This nanobody covers a mostly helical surface of a bacterial RNA polymerase sigma subunit, the part of the enzyme that directs it to promoters. The surface is mixed: a greasy patch of aliphatic and aromatic side chains, bordered by arginines and lysines, with a few acidic residues close by. Every structure and every effect on binding described here is computed by a model; none is measured.

Target, the sigma subunit: MTESRATIARKKRFERLVAVLHRDMYRYAVWLNRDPGIAEDVVQEALLRAWKSLDSLRDDSAAKQWVLTIVRRENARYFERKRLETVDVDNLTPAQSLIIAEDEDSDTDDMRRALFELEDDYREPLVLQVLLGYTTDEIAALMGIKAGAVLTRLHRARHKLKAQFDTGATS
Starting nanobody: EVQLVESGGGLVQAGESLRLSCAASGSLDGVLAWGWYRQPPGKQREGVAAILWGDDTYYAESVKGRFAISKANAKNTVYLQMNSLRPEDTAVYYCKVFTLFGSYWGQGTQVTVSS

Predicted structure:
């Protein structure tokens, strides 16, 4: 069976993007849902969405923010589907299980552990600002809260993480 | 894999200035903060300065007012301006970047301040 030149080129473009971005998609999904198994499912759905929407990506230099936005949307859709199911499924993803899945090198992972220990209210705006470059107003609109609350949550997130950045100077 | 490379170290006399640079080789995602640390001869590594993604800065008491940390996000580079250097500032200086995905250390650059 012979594929068209346009189909072959589109497939090669997508494979190139996935090879570069798949790790970041997974890591972002883990930050969003704090569950490696859910993160795998979300990334698979995000890849299907990205393939279907590839023509909307006008410049590959924007691919990272574009695909991570798709991951965020698929993560939200995943939890909307789960919310519609019966029984107490909301208790399936404790933060502690995500911490156990990480590399055991404690010097390089103290920041990761501290980030996973943050409450969702502090972690989500931090990740949106730091990873996706969203402004305070964009985060506020996305989360359905006021911009002042976003600023307060970001300030508190920095304060809670301050020990990881401290100079460590002690006598 | 991210690699950090420090530069700008050397031998200077007390009272002089140096500017350290630290640049990432490759792309960085999700940068939360940059830090400078130092290990004086025969001592444990200690923190010197940090700058967060919101541009808040923190300094060790021993360098406050003399050192200034800054960053150039577009270049994935952090700087440490060291003024009024003293012999006690002699150390190997390391940069560290803190990201959403992990933390990475540089290899270090020697700063030696002679009296």
């Amino acid at each position: 069976m012979t594929e068209s030149r346009a189909t072959i080129a589109r497939k090669k473009r997508f494979e190139r993007l996935v090879a570069v971005l798949h790790r970041d998609m997974y890591r972002y999904a883990v930050w969003l849902n704090r569950d490696p198994g859910i993160a795998e499912d979300v990334v698979q759905e995000a890849l299907l969405r990205a393939w279907k929407s590839l023509d909307s990506l006008r410049d590959d230099s924007a691919a990272k923010q574009w695909v991570l936005t798709i991951v965020r949307r698929e993560n939200a859709r995943y939890f909307e589907r789960k919310r519609l199911e019966t029984v107490d499924v909301d208790n399936l993803t404790p933060a502690q299980s995500l911490i156990i899945a990480e590399d055991e090198d404690s010097d390089t992972d103290d920041m990761r552990r501290a980030l996973f220990e943050l409450e969702d209210d502090y972690r989500e705006p931090l990740v949106l600002q730091v990873l996706l470059g969203y402004t305070t107003d964009e985060i506020a609109a996305l989360m359905g809260i006021k911009a002042g609350a976003v600023l307060t949550r970001l300030h508190r997130a920095r304060h809670k993480l301050k020990a990881q950045f401290d100079t460590g100077a002690t006598s | 894999e991210v690699q950090l490379v420090e530069s700008g170290g050397g031998l200077v006399q007390a009272g002089e200035s140096l500017r350290l640079s630290c640049a990432a080789s490759g792309s960085l995602d999700g940068v939360l903060a940059w830090g400078w640390y130092r290990q004086p001869p025969g001592k444990q590594r200690e923190g010197v300065a940090a700058i967060l993604w919101g541009d808040d800065t923190y300094y060790a008491e021993s360098v406050k007012g003399r050192f200034a940390i800054s960053k150039a996000n577009a270049k994935n580079t952090v700087y440490l301006q060291m003024n009024s250097l003293r012999p006690e500032d002699t150390a190997v200086y390391y940069c560290k970047v803190f990201t959403l995905f992990g933390s990475y250390w540089g290899q270090g650059t020697q700063v030696t301040v002679s009296s």

Residues are numbered sequentially along each chain, so loop positions need not match standard antibody numbering. All three loops of the starting nanobody touch the target. From CDR1, L32 sits on the target's M111, L115, L126, V130 and F165, while D29 pairs with K64 but lies near the like-charged D24. In CDR2, W53 covers L126, Q129, V130 and R158, D56 pairs with R158, and Y58 rests on K162. In CDR3, L100 reaches W31, L115, V127, V130 and L131, flanked by F98 and F101.

Round 1: A33W, L52F and L100F

These three mutations place an aromatic ring in each of the three loops, and together they are predicted to improve binding. W33 still lies against the target's F165, as A33 does. F52 keeps R158 and gives up F165, but gains L161 and K162. F100 loses the backbone hydrogen bond that L100 makes to W31, yet adds packing on W31 and L126. The whole pose shifts as well, so no single mutation can take the credit; larger nonpolar surface is a plausible shared reason. All three carry forward in the working design.

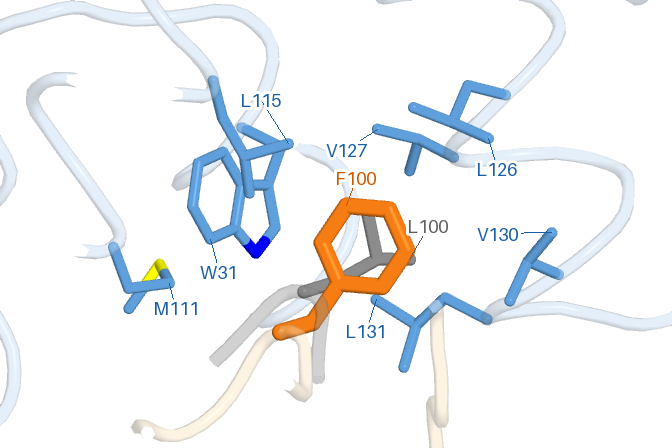
Close-up of L100F, with the old side chain in gray, the new one in orange and the target's W31, M111, L115, L126, V127, V130 and L131 in blue. The close-ups each come from a single predicted structure, whose polar contacts are dashed; the description keeps to bonds found in a majority of the models.

Round 2: D56E

This CDR2 mutation lengthens an acidic side chain by one carbon, and computed binding stays about level. D56 forms salt bridges with both R158 and K162 of the target. E56 still packs on R158 but keeps only the salt bridge to K162. The preserved negative charge probably explains why so little changes. The working design keeps D56.

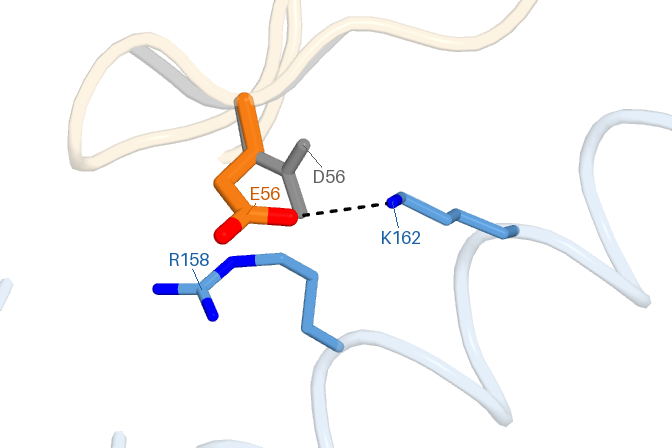
Close-up of D56E beside the target's R158 and K162.

Round 3: F52L and F98V

One mutation is in CDR2 and the other in CDR3; both replace an aromatic ring with a smaller aliphatic side chain. The modelled interaction gets weaker. L52 holds on to R158 and K162 but loses L161, and V98 keeps M111 but loses L115. Elsewhere, L32 no longer packs on V130, and the D56 salt bridge to R158 disappears. Lost nonpolar surface is a likely cause, though the round cannot say which mutation costs more. F52 and F98 stay.

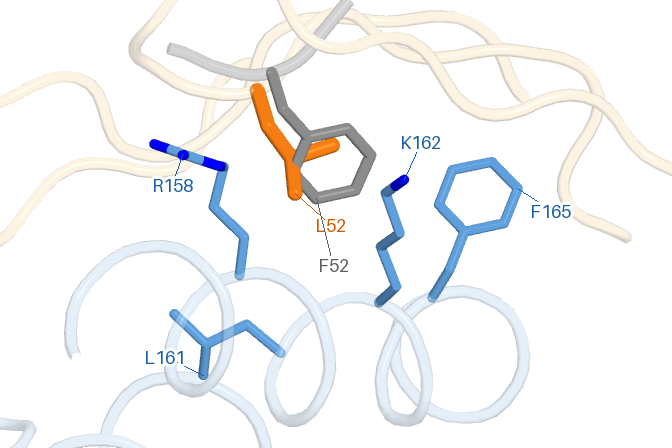
Close-up of F52L with the target's R158, L161, K162 and F165.

Round 4: W53Y

Here one aromatic residue in CDR2 replaces another, and the model sees no real difference in binding. W53 spans L126, V130, A157, R158 and L161, with a side-chain hydrogen bond to Q129. Y53 trades A157 for L154, and its side chain hydrogen-bonds to the backbone of L154 and R158 instead of to Q129. The backbone hydrogen bond from position 53 to R158 survives. An aromatic ring over the same nonpolar residues seems to be enough here. W53 remains in the working design.

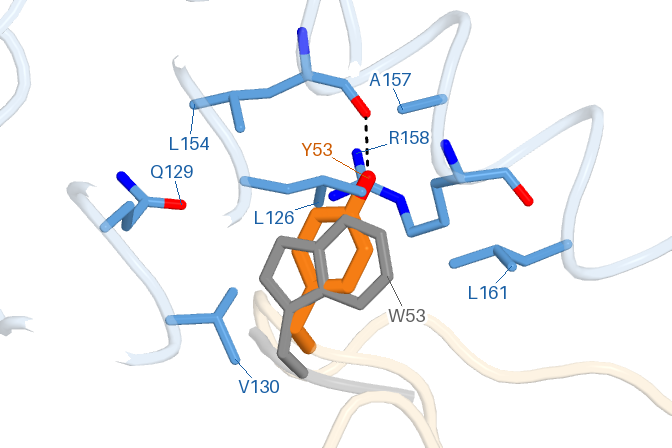
Close-up of W53Y among the target's L126, Q129, V130, L154, A157, R158 and L161.

Round 5: L32N and F98V

L32N puts a polar amide in CDR1, and F98V again trims the ring in CDR3. Computed binding goes down sharply. L32 packs on the target's L115, L126, V130 and L161, whereas N32 retains only L115. V98 once more loses L115 and keeps M111, and a new contact between W33 and M111 does not make up the difference. A polar side chain is a poor match for so nonpolar a patch, which probably accounts for part of the drop, but F98V may contribute too. Neither mutation is kept.

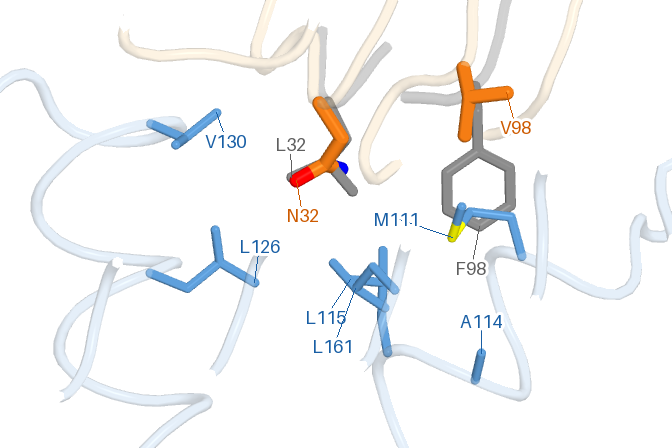
Close-up of L32N and F98V with the target's M111, A114, L115, L126, V130 and L161.

Round 6: F52Q, Y58L and T99M

Two CDR2 mutations and one in CDR3 are computed to be unfavorable as a set. The side chain of Q52 hydrogen-bonds to the backbone of R158, but the packing of F52 on L161 and K162 is gone. L58 still covers K162 and F165 while losing Y58's hydrogen bond and packing on D166. M99 finds no lasting partner. W33 gains M111 and K96 pairs with D107, but Y37 loses its hydrogen bond to the backbone of F165 and D56 its salt bridge with K162. One new hydrogen bond probably does not repay the lost ring at position 52, though the three effects cannot be separated. The working design is unchanged.

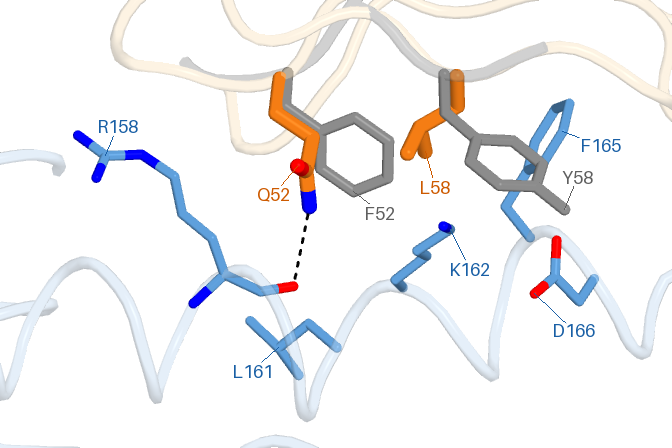
Close-up of F52Q and Y58L near the target's R158, L161, K162, F165 and D166.

Round 7: T57Q

This mutation extends a polar side chain in CDR2, and binding is predicted to be much the same. T57 only grazes the target's K162, and so does Q57. With so little contact on either side of the change, a flat result is unsurprising. T57 stays.

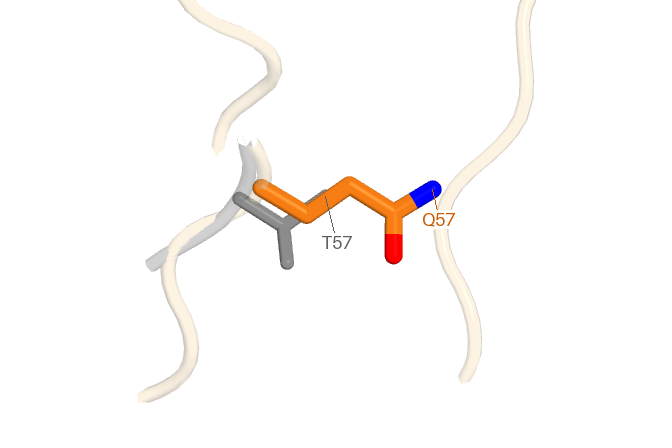
Close-up of T57Q, with no target residue close enough to be drawn.

Round 8: D56W and Y58I

Both mutations are in CDR2, one exchanging an acid for a large aromatic and the other a tyrosine for an aliphatic side chain. The pair leaves computed binding roughly where it was. W56 packs on R158 but cannot form the salt bridges that D56 makes to R158 and K162. I58 keeps K162 and F165 but loses D166, including the hydrogen bond. Meanwhile D29 pairs with R23, W53 reaches Q129 and F98 reaches Q164. These gains may offset the losses, but the contacts alone cannot settle it. D56 and Y58 are retained.

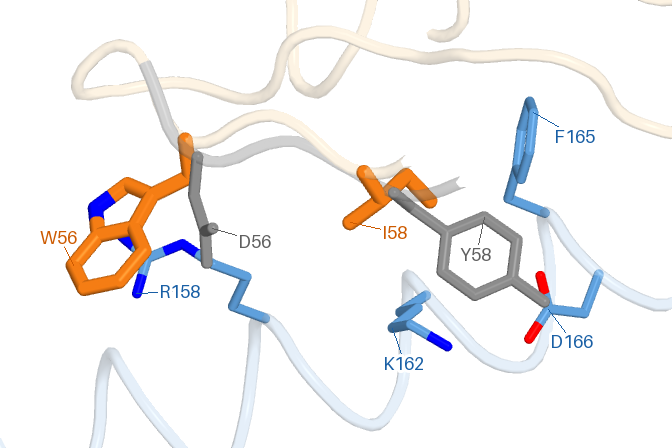
Close-up of D56W and Y58I with the target's R158, K162, F165 and D166.

Round 9: D29E and W53F

D29E lengthens an acid in CDR1, and W53F swaps one aromatic for a smaller one in CDR2. The modelled interaction gets stronger. D29 pairs with the target's R27; the longer E29 pairs with both R23 and R27. F53 stays on L126, V130, R158 and L161, exchanges A157 for L154, and loses the side-chain hydrogen bond to Q129 while keeping its backbone one to R158. F52 also gains F165, though D56 loses its salt bridge to R158. The second arginine contact is an appealing explanation, but the two mutations are not tested apart. Both enter the working design, joining W33, F52 and F100.

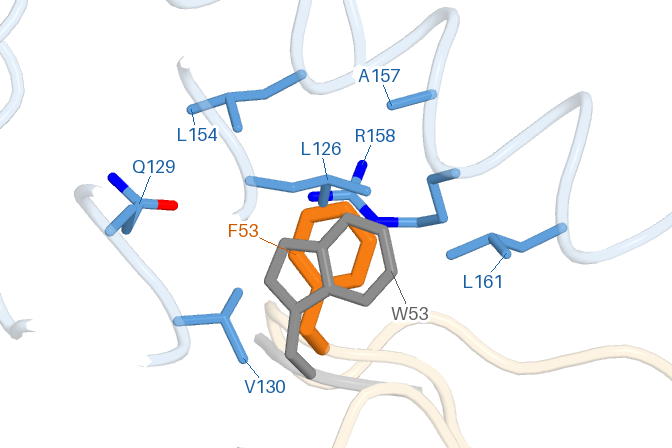
Close-up of W53F with the target's L126, Q129, V130, L154, A157, R158 and L161.

Round 10: E29F

This single CDR1 mutation replaces the acid with a phenyl ring and is predicted to impair binding. E29 makes salt bridges to R23 and R27, while F29 settles on nothing in the target. An uncharged ring cannot pair with two arginines, which is the likely reason. E29 stays.

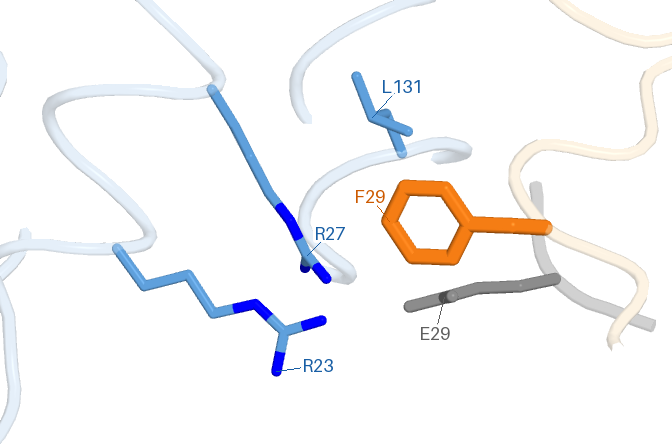
Close-up of E29F beside the target's R23, R27 and L131.

Round 11: F53M, T57V and Y58E

Three neighboring CDR2 positions change at once, and computed binding goes down. M53 keeps L126, V130 and R158 but loses L154, L161 and the backbone hydrogen bond to R158. V57 grazes K162 just as T57 does. E58 gains a salt bridge with K162 but sits near D166, a like charge, where Y58 makes a hydrogen bond. F52 and D56 also come away from R158. The reduced packing at position 53 and the repulsion at 58 are both credible causes, and the round does not separate them. None of the three is adopted.

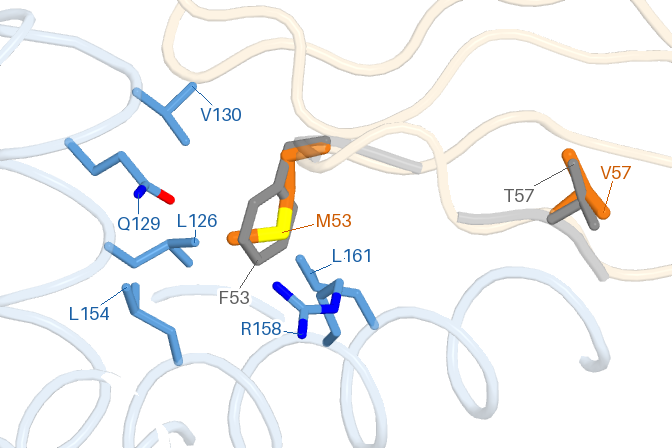
Close-up of F53M and T57V with the target's L126, Q129, V130, L154, R158 and L161.

Round 12: T99Q and F100W

These adjacent CDR3 mutations both enlarge the side chain, and together they are computed to be unfavorable. Q99 gains a backbone hydrogen bond to the target's R112. W100 also gains one, and keeps W31, L126, V127, V130 and L131, losing only L115. D56 even recovers its salt bridge with R158. The contacts therefore do not explain the decline well; the bulkier tryptophan may simply fit less comfortably than phenylalanine. T99 and F100 stay.

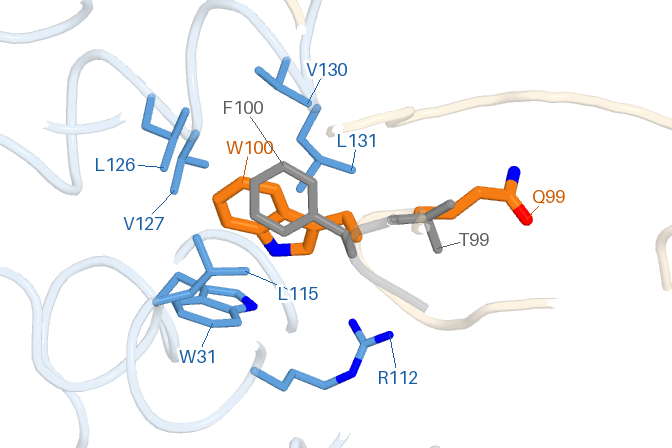
Close-up of F100W and T99Q with the target's W31, R112, L115, L126, V127, V130 and L131.

Round 13: F100S

A small polar side chain takes the place of the CDR3 phenylalanine, and the modelled interaction gets weaker. F100 packs on W31, L115, L126, V127, V130 and L131; S100 makes only slight contact with W31, M111, L115 and V130. In CDR2, F52 loses R158 and F53 loses its backbone hydrogen bond to the same residue, while D56 regains a salt bridge there. Serine is too small and too polar to replace the lost nonpolar packing, which probably explains the result. F100 remains.

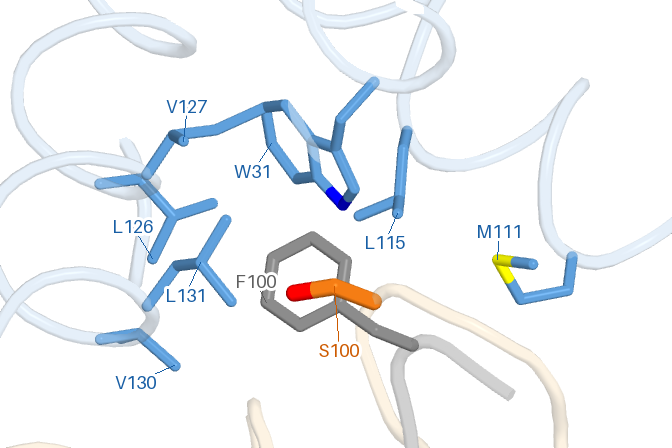
Close-up of F100S with the target's W31, M111, L115, L126, V127, V130 and L131.

Round 14: Y58E, F100L and F101G

One CDR2 and two CDR3 mutations come together, and the combination is predicted to impair binding. E58 pairs with K162 but gives up Y58's contacts with F165 and D166. L100 retains W31, L115, V130 and L131 without L126 or V127. G101 has no side chain with which to cover R27 and L131, as F101 does, and only brushes T108 and M111. New contacts from F53 to A157 and from D56 to R158 do not compensate. Less nonpolar surface in CDR3 is a reasonable explanation, but the share owed to each mutation is unknown. All three are dropped.

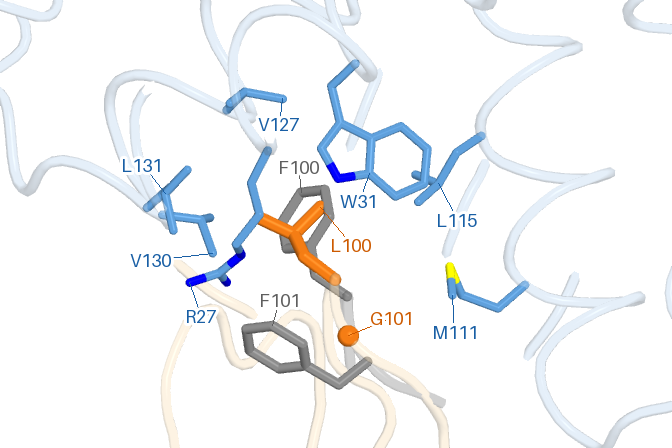
Close-up of F100L and F101G with the target's R27, W31, M111, L115, V127, V130 and L131.

Round 15: T57W and S103H

Each mutation, one in CDR2 and one in CDR3, adds an aromatic side chain, yet computed binding barely moves. W57 gains a hydrogen bond to K162, but through its backbone. H103 packs on D107, where S103 only skims D107 and M111. D56 also regains its salt bridge with R158. Both positions have little contact to begin with, and these additions seem to count for little. T57 and S103 are kept.

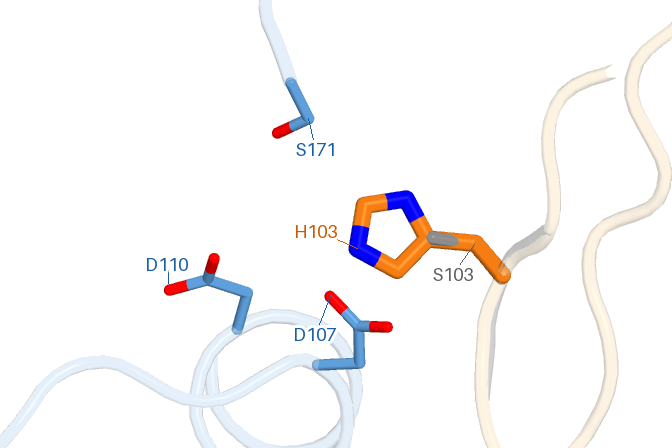
Close-up of S103H beside the target's D107, D110 and S171.

Round 16: F101V

This mutation trims a CDR3 aromatic to a small aliphatic side chain, and it is computed to be favorable. F101 packs on the target's R27 and L131; V101 touches R27, M111 and L131 only lightly. Judged by contacts, that looks like a loss, so they do not explain the gain. Because the mutation is made alone, though, the predicted improvement does belong to it. V101 joins the working design.

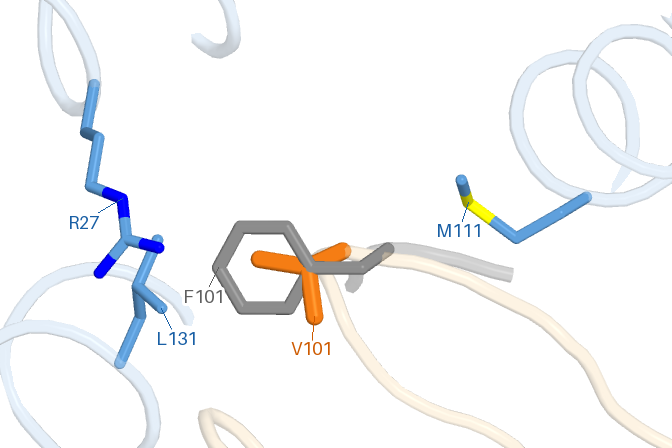
Close-up of F101V with the target's R27, M111 and L131.

Round 17: G30R, G54S and F100L

Two glycines, in CDR1 and CDR2, acquire side chains while the CDR3 phenylalanine becomes leucine. The set is predicted to impair binding severely. In the working design, G30 lies lightly against V130 and L131, G54 skims R158, and F100 has its full set of nonpolar partners. Afterward the model cannot place the nanobody reliably, so there are no new contacts to interpret and no way to single out a culprit. The glycines and F100 stay.

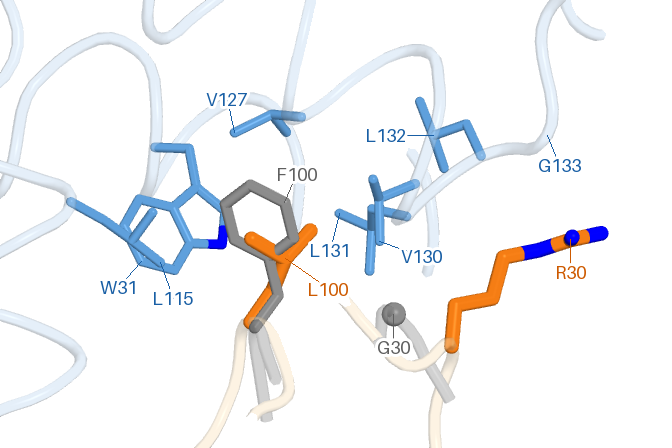
Close-up of F100L and G30R with the target's W31, L115, V127, V130, L131, L132 and G133.

Round 18: E29F, F52I and F100L

This round changes one residue in each loop, removing an acid and two aromatic rings in favor of a phenylalanine and two aliphatics. Computed binding falls steeply. F29 packs on R27 but forms no salt bridge with R23 or R27. I52 loses F165, and L100 keeps W31, V130 and L131 but not L115, L126 or V127. R45 also leaves A169, F98 leaves L115, and F53 loses its backbone hydrogen bond to R158. Lost charge pairing and lost nonpolar packing probably both matter, in proportions this round cannot reveal. The working design stands.

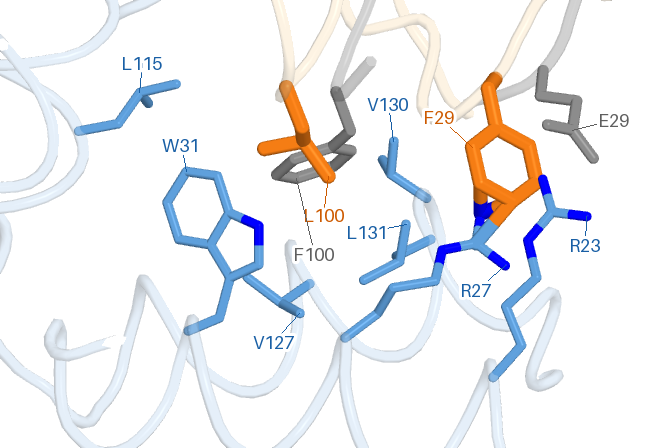
Close-up of F100L and E29F with the target's R23, R27, W31, L115, V127, V130 and L131.

The best design overall

The best design is the one from round 16, which carries D29E, A33W, L52F, W53F, L100F and F101V. Its binding is predicted to be far stronger than that of the starting nanobody, and the model places its interface with confidence.

Final nanobody: EVQLVESGGGLVQAGESLRLSCAASGSLEGVLWWGWYRQPPGKQREGVAAIFFGDDTYYAESVKGRFAISKANAKNTVYLQMNSLRPEDTAVYYCKVFTFVGSYWGQGTQVTVSS

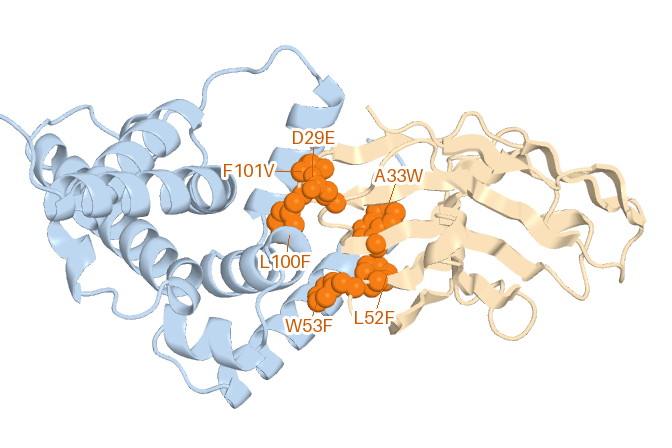
The whole final complex, with the target in pale blue, the nanobody in pale orange and the side chains that differ from the start shown as orange spheres.

What this target wants from a binder

The predictions favor a nonpolar core with an acidic edge. Position 100 matters most clearly: a phenylalanine there fills the site lined by W31, L115, L126, V127, V130 and L131. Serine alone weakens the modelled interaction, and leucine and tryptophan appear only in combinations that do worse. Position 52 also favors phenylalanine, against R158, L161, K162 and F165, although its leucine, glutamine and isoleucine variants are all tested alongside other mutations. At position 53, tryptophan and tyrosine come out about equal, phenylalanine belongs to an improved pair, and methionine to a weaker set, so an aromatic ring looks like the safe choice.

L32 and F98 complete the nonpolar contact with the helices. Polar asparagine at 32 and smaller valine at 98 look unpromising, but neither is tested alone. Position 101 is different: valine is predicted to beat phenylalanine there, so more bulk is not always better.

At position 29, the predictions favor an acid facing R23 and R27; swapping glutamate for phenylalanine is unfavorable even on its own. The acid at 56 seems less critical, since glutamate is neutral and tryptophan is tolerated alongside Y58I. At 58, tyrosine suits the mixed setting of K162, F165 and D166. Glutamate there brings a negative charge close to D166 and appears only in weaker combinations.

Positions 57 and 103 offer little leverage, judging by the neutral changes there. Side chains at G30 and G54 carry a risk, though the one round that adds them also alters F100. Above all, the predictions advise against giving up nonpolar packing in the core for a single new polar contact.